Reshaping an antibody interface against an IDEAL domain-containing protein

An arginine stood out at this site on the IDEAL domain-containing protein of Bacillus infantis: it projected from a helix beside a largely hydrophobic surface and hydrogen-bonded to both backbone and side chain of the starting antibody Fv. Every structure and binding outcome described here was computed, and none was measured.

Target sequence: MTINHAGSLKKEYFISYMNLLMKAFECSVDEAKERTFERLFRLNENEMGKETFAQFHLAYQELLKRSKES

Starting design: VH: QVQLVQSGAEVKKPGASVKVSCKASGYTFLVYDINWVRQAPGQGLEWMGWITPFFGTANYAQKVQGRVTMTADTSTSTAYMDLRSLRSDDTAVYYCARTDQTDPSSSSRMLDVWGQGTTVTVSS VL: DIVMTQTPLSLSVTPGQPASISCKSSQSLLNKKGYNLLYWYLQKPGQPPQLLIYEVSNRFSGVPDRFSGSGSGTDFTLKISRVEAEDVGIYYCMQSAGLPPTFGQGTKVEIK

Predicted starting complex, target first:
């Protein structure tokens, strides 16, 4: 299945991705955030947009909150 | 074992398109980017772009922007590179290569596993 | 783009003798965390490239200890202490400090 996203990506999608990274690489929330930024946002060629970045940031804050509560 | 297996050689005429596949096995496909690197006969290595399979988003080298589409099929763990409007100078071996993501401190595009290569010949 | 310049472009080496390859970058490869993001690949005849050295000096799994890397900033070196027949091929440096990633022109190593 080929995945293409023409619009903004939602917070839940980023939460899912970062959880997958943390499990696969046994890394922290901060490390997962850094990997996601490097893969998707550092090169501006994909036109992620400011709404998508805001959704990514909200996902990071949610995961950070969850890590403090467990 | 981690492995990338590419589709077979292609012979094309100028103006045609080619779609090269890269099937991954032995690792979690969704968490590693797949890069495409080509090598013209007797020449060095040229990065073409990468795809992040989870999101289906790609970054392209400016030289091929507008002519290339990189996609991933997560159900088959297969990445694709579709190069259109072929020219004779697109004749090359096309490699897929995985970006290693094991060490977060590097934040790098280290290419740790490579496919065997796909020869694309564009003859006028 | 960061330009990677290799010298020499070709080496002809007597078996058992050392070889040295220089790679210079147009910009520093040092990232914010203090790592130089410089890599060495070997492409043996008829094969895809394979990783030899990561982050300047670390040998990748299965790479013999006759291969060593050194350098920092913009100047890097790959050394082979005793060249063997299996070492023939084209050596590339690559940087991932800037985007896009870029490769040197390659250094062809032959046995004479």
């Amino acid at each position: 299945m080929t995945i293409n996203h023409a619009g903004s990506l939602k917070k839940e999608y980023f939460i899912s991705y970062m959880n997958l990274l943390m499990k696969a690489f046994e890394c922290s929330v901060d490390e997962a955030k850094e990997r996601t930024f490097e893969r998707l946002f550092r090169l501006n060629e994909n036109e992620m947009g400011k709404e998508t970045f805001a959704q990514f940031h909200l996902a990071y804050q949610e995961l950070l909150k969850r890590s403090k509560e467990s | 074992q981690v492995q990338l297996v590419q589709s077979g050689a292609e012979v094309k005429k100028p103006g045609a398109s080619v779609k090269v596949s890269c099937k991954a096995s032995g690792y979690t496909f969704l968490v590693y980017d797949i890069n495409w690197v080509r090598q013209a006969p007797g020449q060095g290595l040229e990065w073409m772009g990468w795809i992040t399979p989870f999101f289906g988003t790609a970054n392209y080298a400016q030289k091929v922007q507008g002519r290339v589409t990189m996609t991933a099929d997560t159900s088959t763990s297969t990445a694709y590179m579709d190069l259109r409007s072929l020219r004779s100078d697109d004749t090359a071996v096309y490699y897929c290569a995985r970006t290693d993501q094991t060490d977060p401190s590097s934040s790098s595009r280290m290419l740790d596993v490579w496919g065997q290569g796909t020869t694309v010949t564009v003859s006028s | 783009d960061i330009v990677m310049t290799q010298t020499p472009l070709s080496l002809s080496v007597t078996p058992g003798q050392p070889a040295s390859i220089s790679c210079k970058s147009s910009q520093s490869l040092l990232n914010k965390k203090g790592y130089n993001l410089l890599y060495w690949y070997l492409q043996k005849p008829g094969q895809p490239p394979q990783l030899l050295i990561y982050e300047v000096s670390n040998r990748f799994s299965g790479v013999p200890d006759r291969f060593s890397g050194s350098g920092s900033g913009t100047d890097f070196t790959l050394k082979i202490s005793r060249v063997e027949a299996e070492d023939v091929g084209i050596y590339y440096c690559m940087q991932s400090a800037g985007l896009p990633p870029t490769f040197g022109q390659g250094t062809k190593v032959e046995i004479k």

The arginine was Arg39. Target residues carry no prefix, while H: and L: mark the binder's heavy and light chains, each numbered sequentially. A script chose the swaps, and each variant was built on and compared with the baseline, the best design up to that point.

1. H:p.Phe54Ile and H:p.Gly56Asn altered CDR-H2, where the phenylalanine lay against helical Ser16, Tyr17 and Leu20 and the glycine grazed Asn4. The variant's predicted affinity came out behind the baseline's. No reliable pose emerged. Isoleucine may have covered the helix less well than a flat ring, or the loop may have needed glycine's flexibility.

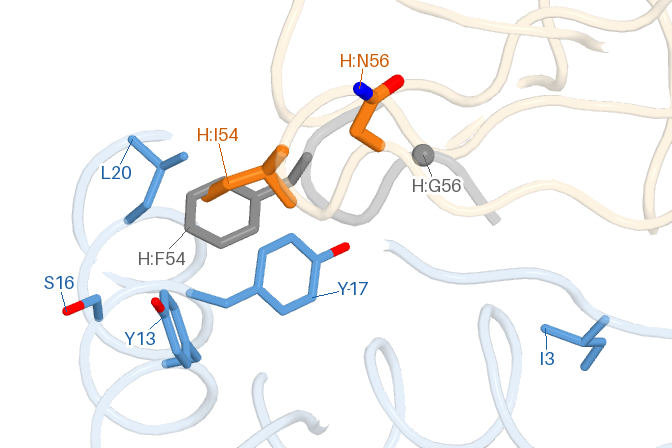
H:p.Phe54Ile and H:p.Gly56Asn, with old side chains gray, new ones orange, and target residues including Ser16, Tyr17 and Leu20 blue. Only one of the repeated predictions is pictured each time, with dashes for its possible hydrogen bonds; some don't hold up in repeat predictions, and the text doesn't count them.

2. H:p.Pro53Trp replaced a CDR-H2 proline with no lasting target contact, and H:p.Thr102Gln a CDR-H3 threonine that brushed Arg35. The direction of predicted binding was downward, and the complex could not be placed with confidence. Proline can shape a loop without touching the target, so losing it perhaps disturbed the neighbouring phenylalanines.

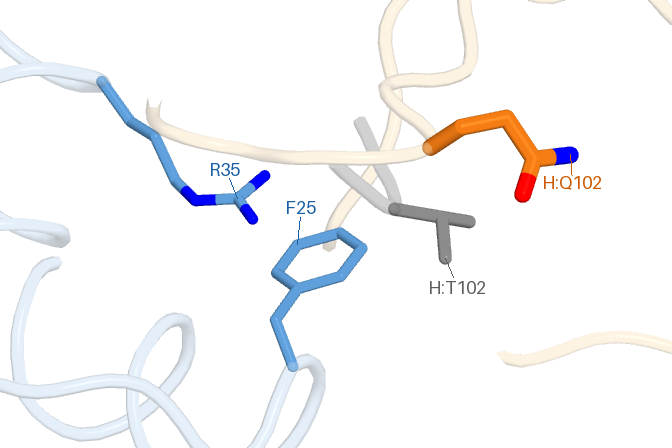
H:p.Thr102Gln, overlaid on the earlier design's pose, with Phe25 and Arg35.

3. H:p.Phe55Trp enlarged a CDR-H2 ring nestled among Leu9, Tyr13, Phe14, Tyr17 and Leu40, while L:p.Leu99Met changed a CDR-L3 contact with Leu43. The prediction registered about no change from the baseline, which stayed. In a shifted pose, tryptophan traded Leu9 for Ile3 and methionine left Leu43. H:Thr28 reached Ala24, but the H:Gln101 hydrogen bond to Arg39 and the L:Lys33 salt bridge to Glu34 disappeared. The pocket apparently accepted a larger aromatic at the price of rearrangement.

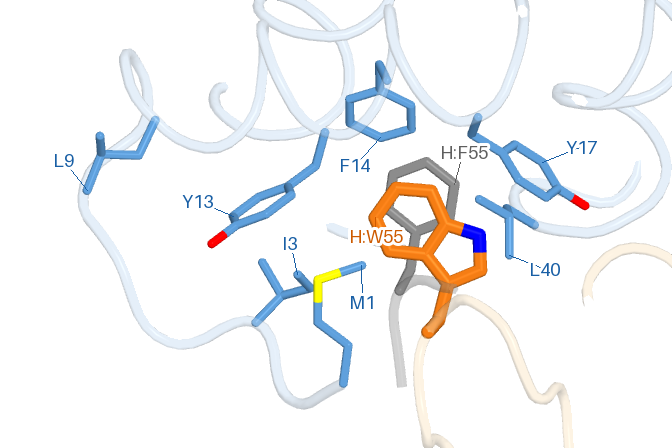
H:p.Phe55Trp among Ile3, Leu9, Tyr13, Phe14, Tyr17 and Leu40.

4. H:p.Phe55Met changed the same pocket residue, alongside H:p.Val31Met in CDR-H1. The valine had touched Leu20, Leu21, Ala24 and Phe25, its backbone hydrogen-bonded to Arg39. Affinity was estimated to be far lower than the baseline's. Without a dependable pose, crowding at H:31 and loss of aromatic packing at H:55 were both plausible causes.

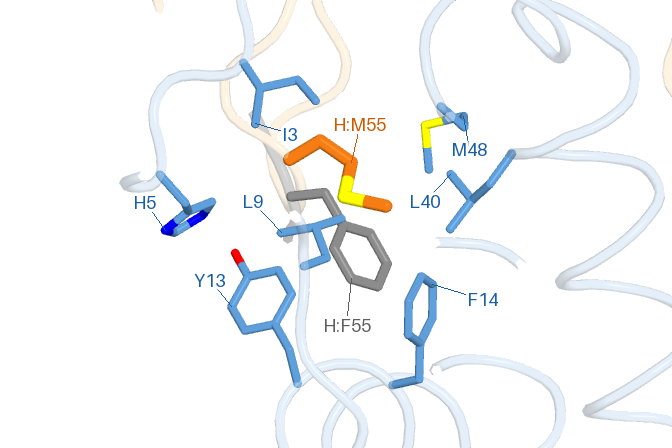
H:p.Phe55Met with Leu9, Tyr13, Phe14 and Leu40.

5. H:p.Thr57Gly in CDR-H2 and H:p.Ser107Arg in CDR-H3 replaced residues that only skimmed Leu40 and Glu38, respectively. As for modelled binding, the pair made little difference and was not kept. Glycine grazed Ile3, arginine found no stable partner, and contact with Ala24 passed from H:Val31 to H:Thr28. Neither old side chain seemed to have contributed much.

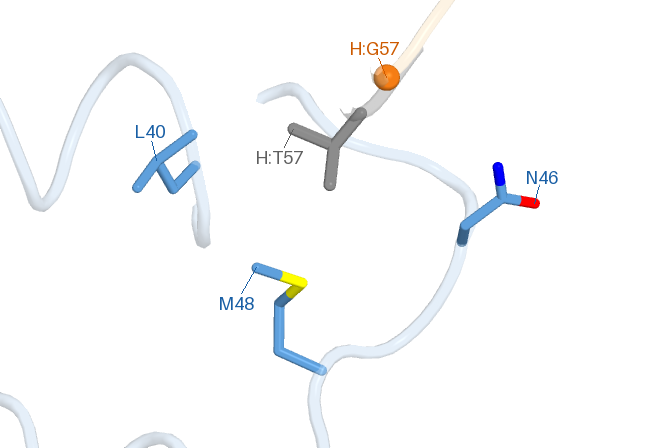
H:p.Thr57Gly with Leu40, Asn46 and Met48.

6. H:p.Leu30Ile and L:p.Leu99Arg replaced leucines that rested on Leu20 and Leu43, from CDR-H1 and CDR-L3 respectively. Set against the baseline, computed affinity fell behind, and the pose was uncertain. A charge beside Leu43 could have been costly, as could isoleucine's branching close to the backbone.

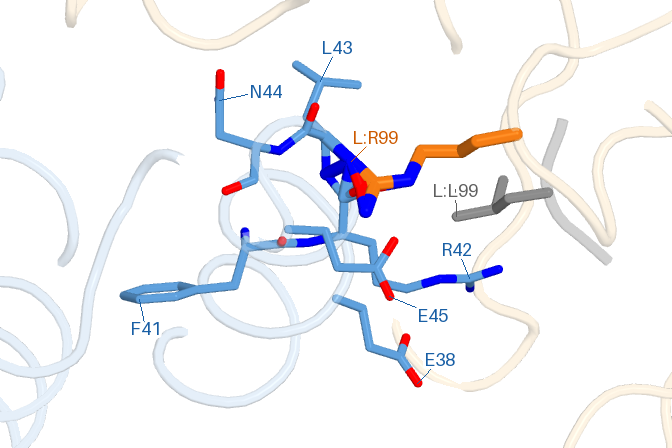
L:p.Leu99Arg with Arg42, Leu43 and Asn44.

7. H:p.Asn59Thr changed a CDR-H2 residue with no persistent contact, and L:p.Ala97Ile a CDR-L3 residue just within reach of Arg42. Predicted binding moved upward, and both swaps entered the baseline. Threonine lay against Asn44 and hydrogen-bonded to it, while the isoleucine's backbone bonded to Arg42. Either or both may have helped secure this target loop, the isoleucine perhaps by positioning its own main chain.

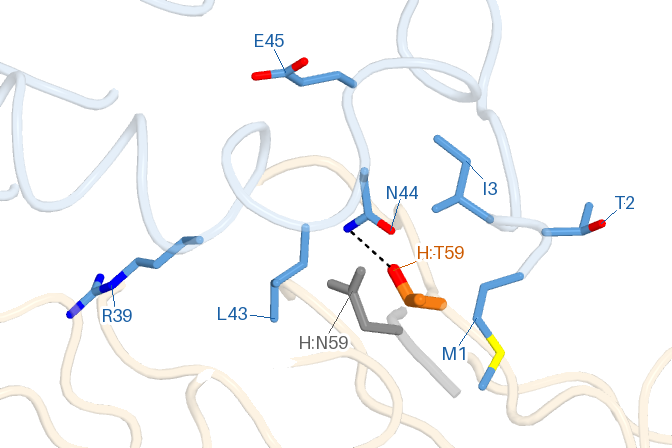
H:p.Asn59Thr with Met1, Leu43 and Asn44.

8. H:p.Val31Tyr put a ring where valine met Leu20, Leu21, Ala24 and Phe25, and H:p.Ala58Val enlarged a CDR-H2 residue touching Asn4. The prediction was a large regression from the baseline, with no trustworthy pose. Tyrosine was probably too bulky for a position whose backbone sat close enough to bond to Arg39, although the second swap could not be excluded.

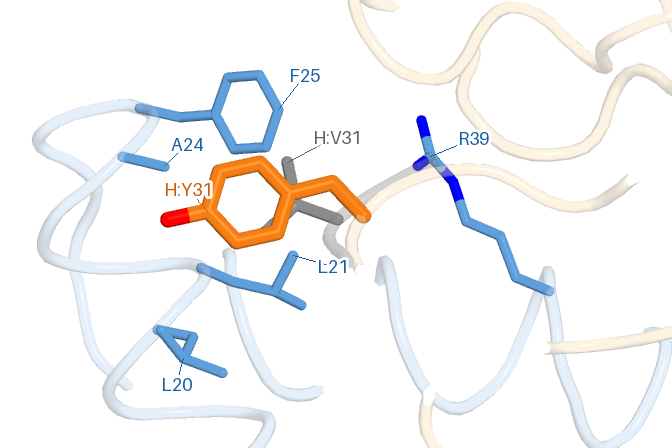
H:p.Val31Tyr with Leu20, Leu21, Ala24, Phe25 and Arg39.

9. H:p.Val31Ala trimmed that same valine, and H:p.Ser107Gly replaced a serine lightly touching Glu38 and Arg42. Affinity was estimated to be higher than the baseline's, and both swaps were carried forward. Alanine retained only Phe25 and the backbone bond to Arg39, while glycine's contacts matched serine's. The contacts alone did not explain the gain; relief of crowding or a freer CDR-H3 might have.

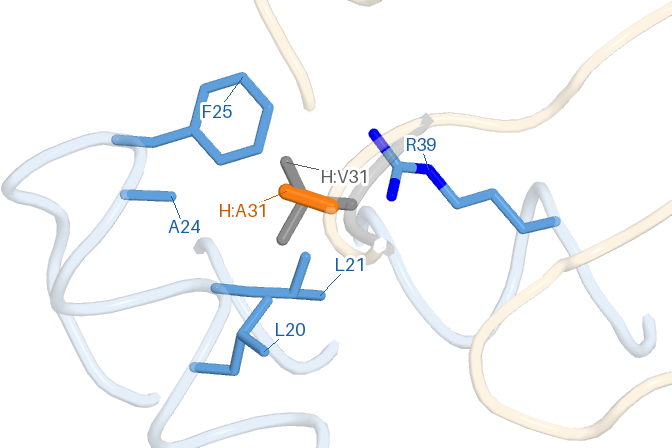
H:p.Val31Ala with Leu20, Leu21, Ala24, Phe25 and Arg39.

10. H:p.Thr59Asn restored the original residue opposite Asn44. H:p.Gln101Met replaced a CDR-H3 glutamine that leaned on Glu38 and hydrogen-bonded to Arg39 and, through backbone, Arg35. Together they hurt predicted binding. Asparagine still bonded to Asn44 but lost the packing, and methionine added packing on Arg35 but lost the Arg39 bond. Either loss could have mattered.

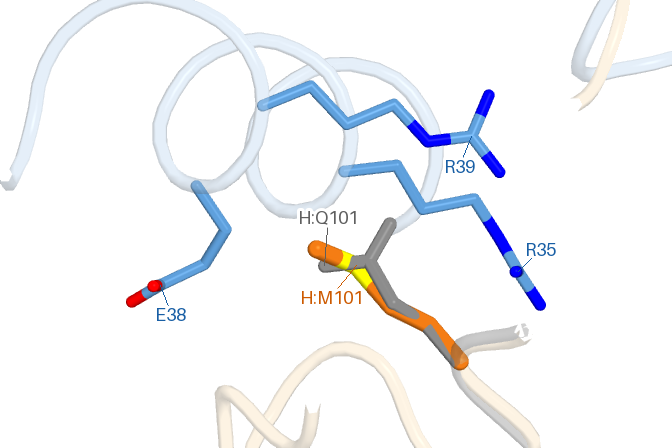
H:p.Gln101Met with Arg35, Glu38 and Arg39.

11. H:p.Leu30Asn made the contact with Leu20 polar, while H:p.Gln101Ile made the partner of Glu38 and Arg39 nonpolar. Modelled affinity came out behind the baseline's. Asparagine merely brushed Tyr17 and Leu20, and isoleucine kept only the backbone bond to Arg35. Each swap appeared to mismatch the polarity of its surroundings.

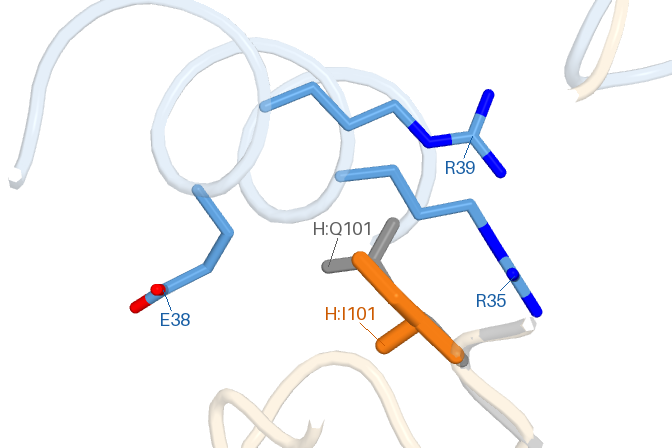
H:p.Gln101Ile with Arg35, Glu38 and Arg39.

12. H:p.Thr28Val changed a CDR-H1 residue grazing Leu20 and Ala24, and H:p.Ala58Val an alanine that by now had no regular contact. Computed binding showed essentially no change, so the baseline stood. The valines settled on Ala24 and Asn4, respectively, and H:Thr59 reached Met1, but this extra packing seemed worth little. Tolerance of H:Val58 here pointed toward tyrosine as the problem in variant 8.

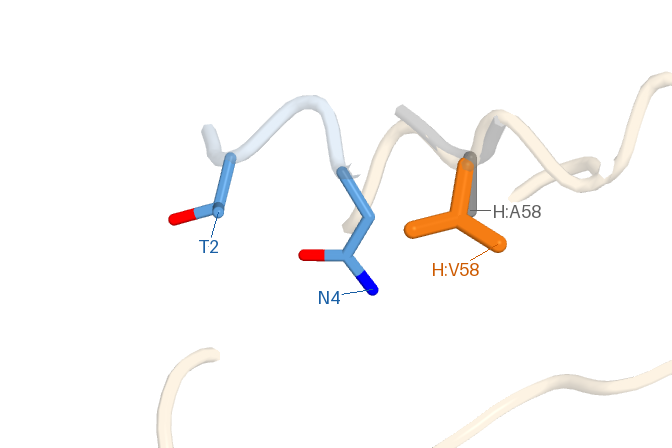
H:p.Ala58Val with Thr2 and Asn4.

13. H:p.Thr59Lys and L:p.Leu99Gly replaced partners of Asn44 and Leu43, respectively. Estimated affinity was far below the baseline's. Lysine only skimmed Glu47, and glycine Arg42. H:Trp50 slid from Leu43 to Arg42, and L:Ser96 lost its backbone bond to Arg42. The disrupted fit around this loop presumably outweighed a new salt bridge from H:Arg109 to Glu38.

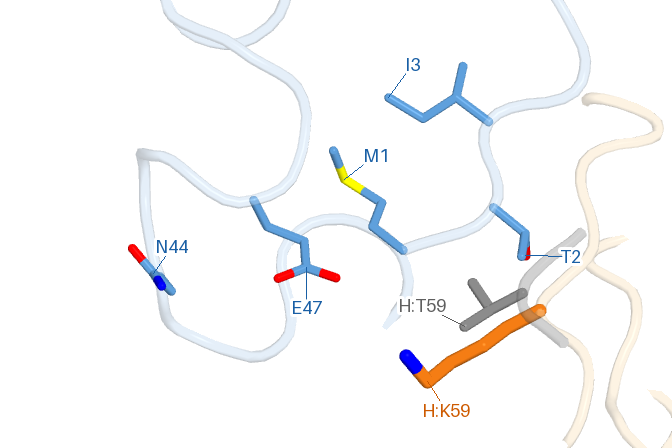
H:p.Thr59Lys with Met1, Asn44 and Glu47.

14. H:p.Ala31Trp and H:p.Tyr32Gln changed CDR-H1 neighbours that both rested on Phe25, the alanine also bonding to Arg39. The result was a steep predicted regression, without a credible pose. Methionine, tyrosine and tryptophan at H:31 had each accompanied a large drop, suggesting a size limit, though none was tested alone and losing the H:Tyr32 ring may also have hurt.

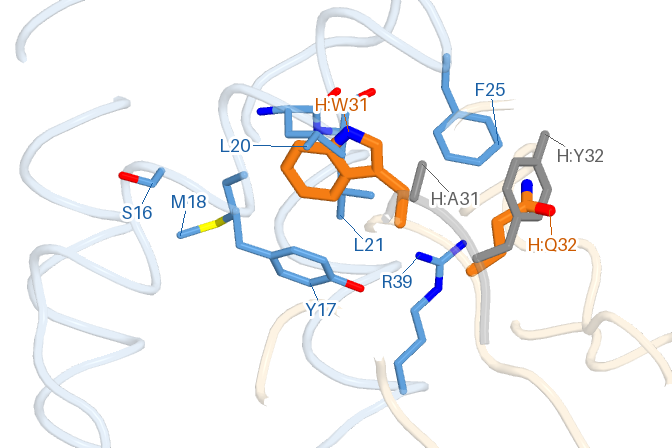
H:p.Ala31Trp and H:p.Tyr32Gln, overlaid on the earlier design's pose, with Leu20, Leu21, Phe25 and Arg39.

15. H:p.Gly107Lys added a charge where glycine brushed Glu38 and Arg42, and L:p.Ser96Arg another where the CDR-L3 backbone bonded to Arg42. These swaps hurt modelled binding badly. Neither new residue held a contact. L:Ile97 also lost its Arg42 bond, and H:Gln101 replaced H:Asp33 in packing against Arg39. Long cationic side chains likely crowded or repelled the target's arginines.

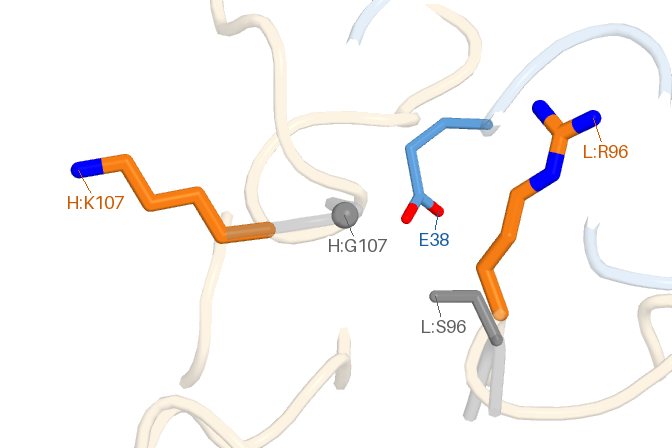
L:p.Ser96Arg and H:p.Gly107Lys with Glu38.

16. H:p.Leu30Arg replaced the leucine on Leu20, and L:p.Ser96Thr added a methyl group to the serine bonded to Arg42. Predicted affinity came out far behind the baseline's. Arginine still lay on Leu20, but threonine scarcely reached Arg42, H:Trp50 left Leu43, and H:Thr59 lost its bond to Asn44. As in variant 13, a salt bridge from H:Arg109 to Glu38 appeared, yet seemingly could not offset the disturbed loop contacts.

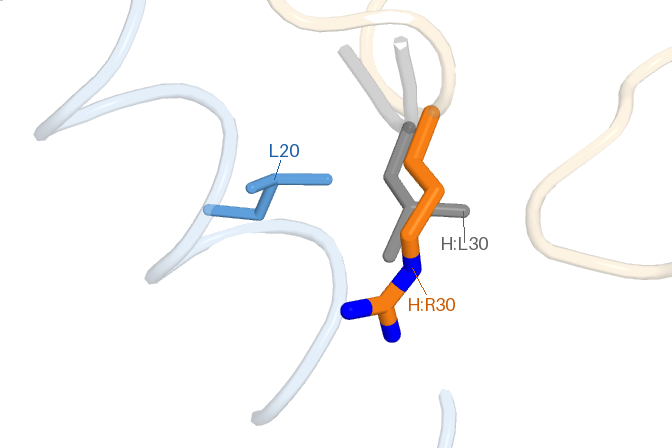
H:p.Leu30Arg with Leu20.

17. H:p.Thr57Ile changed a threonine now resting on His5, and L:p.Pro101Phe a CDR-L3 proline with no sustained contact. The direction of computed binding was upward, and both swaps joined the baseline. Isoleucine fitted among Ile3, His5, Leu9 and Met48, and phenylalanine met Leu43. H:Thr59 reached Met1, and H:Arg109 bonded to the Arg39 backbone, though close to the like charge of Arg42. Burial of more hydrophobic surface, by either swap or both, was the likely reason.

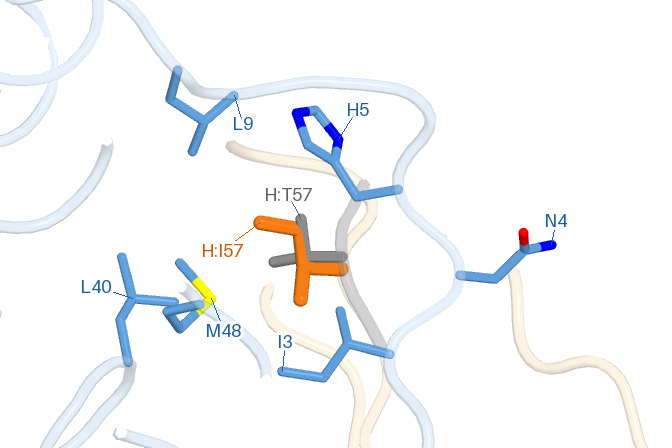
H:p.Thr57Ile with Ile3, His5, Leu9 and Met48.

18. H:p.Tyr32Pro removed the aromatic ring on Phe25, and H:p.Phe55Gly the one among Leu9, Tyr13, Phe14, Tyr17 and Leu40. Affinity was estimated to be far lower than the baseline's. Proline only grazed Arg39, and glycine Tyr13, while H:Ile57 traded Ile3 for Tyr13. The vacated pocket and lost Phe25 contact probably explained the drop, in unknown proportions.

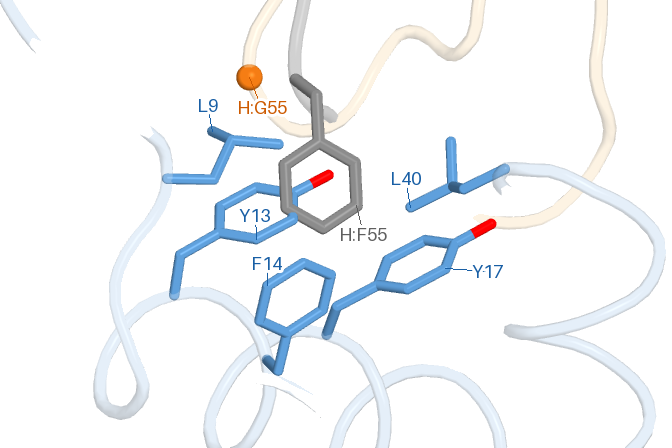
H:p.Phe55Gly with Leu9, Tyr13, Phe14, Tyr17 and Leu40.

The best design overall was variant 17, predicted to bind far better than the start, with a confidently modelled interface. It carried H:p.Val31Ala, H:p.Thr57Ile, H:p.Asn59Thr, H:p.Ser107Gly, L:p.Ala97Ile and L:p.Pro101Phe.

Final design: VH: QVQLVQSGAEVKKPGASVKVSCKASGYTFLAYDINWVRQAPGQGLEWMGWITPFFGIATYAQKVQGRVTMTADTSTSTAYMDLRSLRSDDTAVYYCARTDQTDPSSGSRMLDVWGQGTTVTVSS VL: DIVMTQTPLSLSVTPGQPASISCKSSQSLLNKKGYNLLYWYLQKPGQPPQLLIYEVSNRFSGVPDRFSGSGSGTDFTLKISRVEAEDVGIYYCMQSIGLPFTFGQGTKVEIK

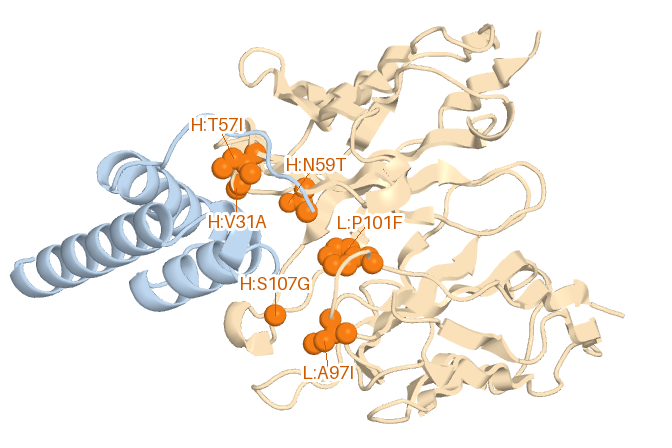
The whole final complex, with the target pale blue, the binder pale orange, and side chains that differ from the start as orange spheres.

Because swaps came in pairs, preferences at single positions remained inferences. On the target's hydrophobic face, the predictions favored an aromatic at H:55 in the pocket around Tyr13 and Phe14, flanked by H:Phe54 and a branched hydrophobic residue at H:57. Along Leu20 and Phe25, they favored leucine at H:30, a small side chain at H:31 and an aromatic at H:32. Arg39 was best served by hydrogen bonds from the H:31 backbone and H:Gln101.

At the loop from Arg42 to Asn44, the predictions favored backbone bonds from L:Ser96 and L:Ile97, hydrophobic cover for Leu43 from H:Trp50, L:Leu99 and L:Phe101, and a compact polar threonine at H:59. They argued against bulk at H:31, stripping out the aromatic rings, a nonpolar residue at H:101, and long, positively charged side chains at H:59, L:96 or L:99.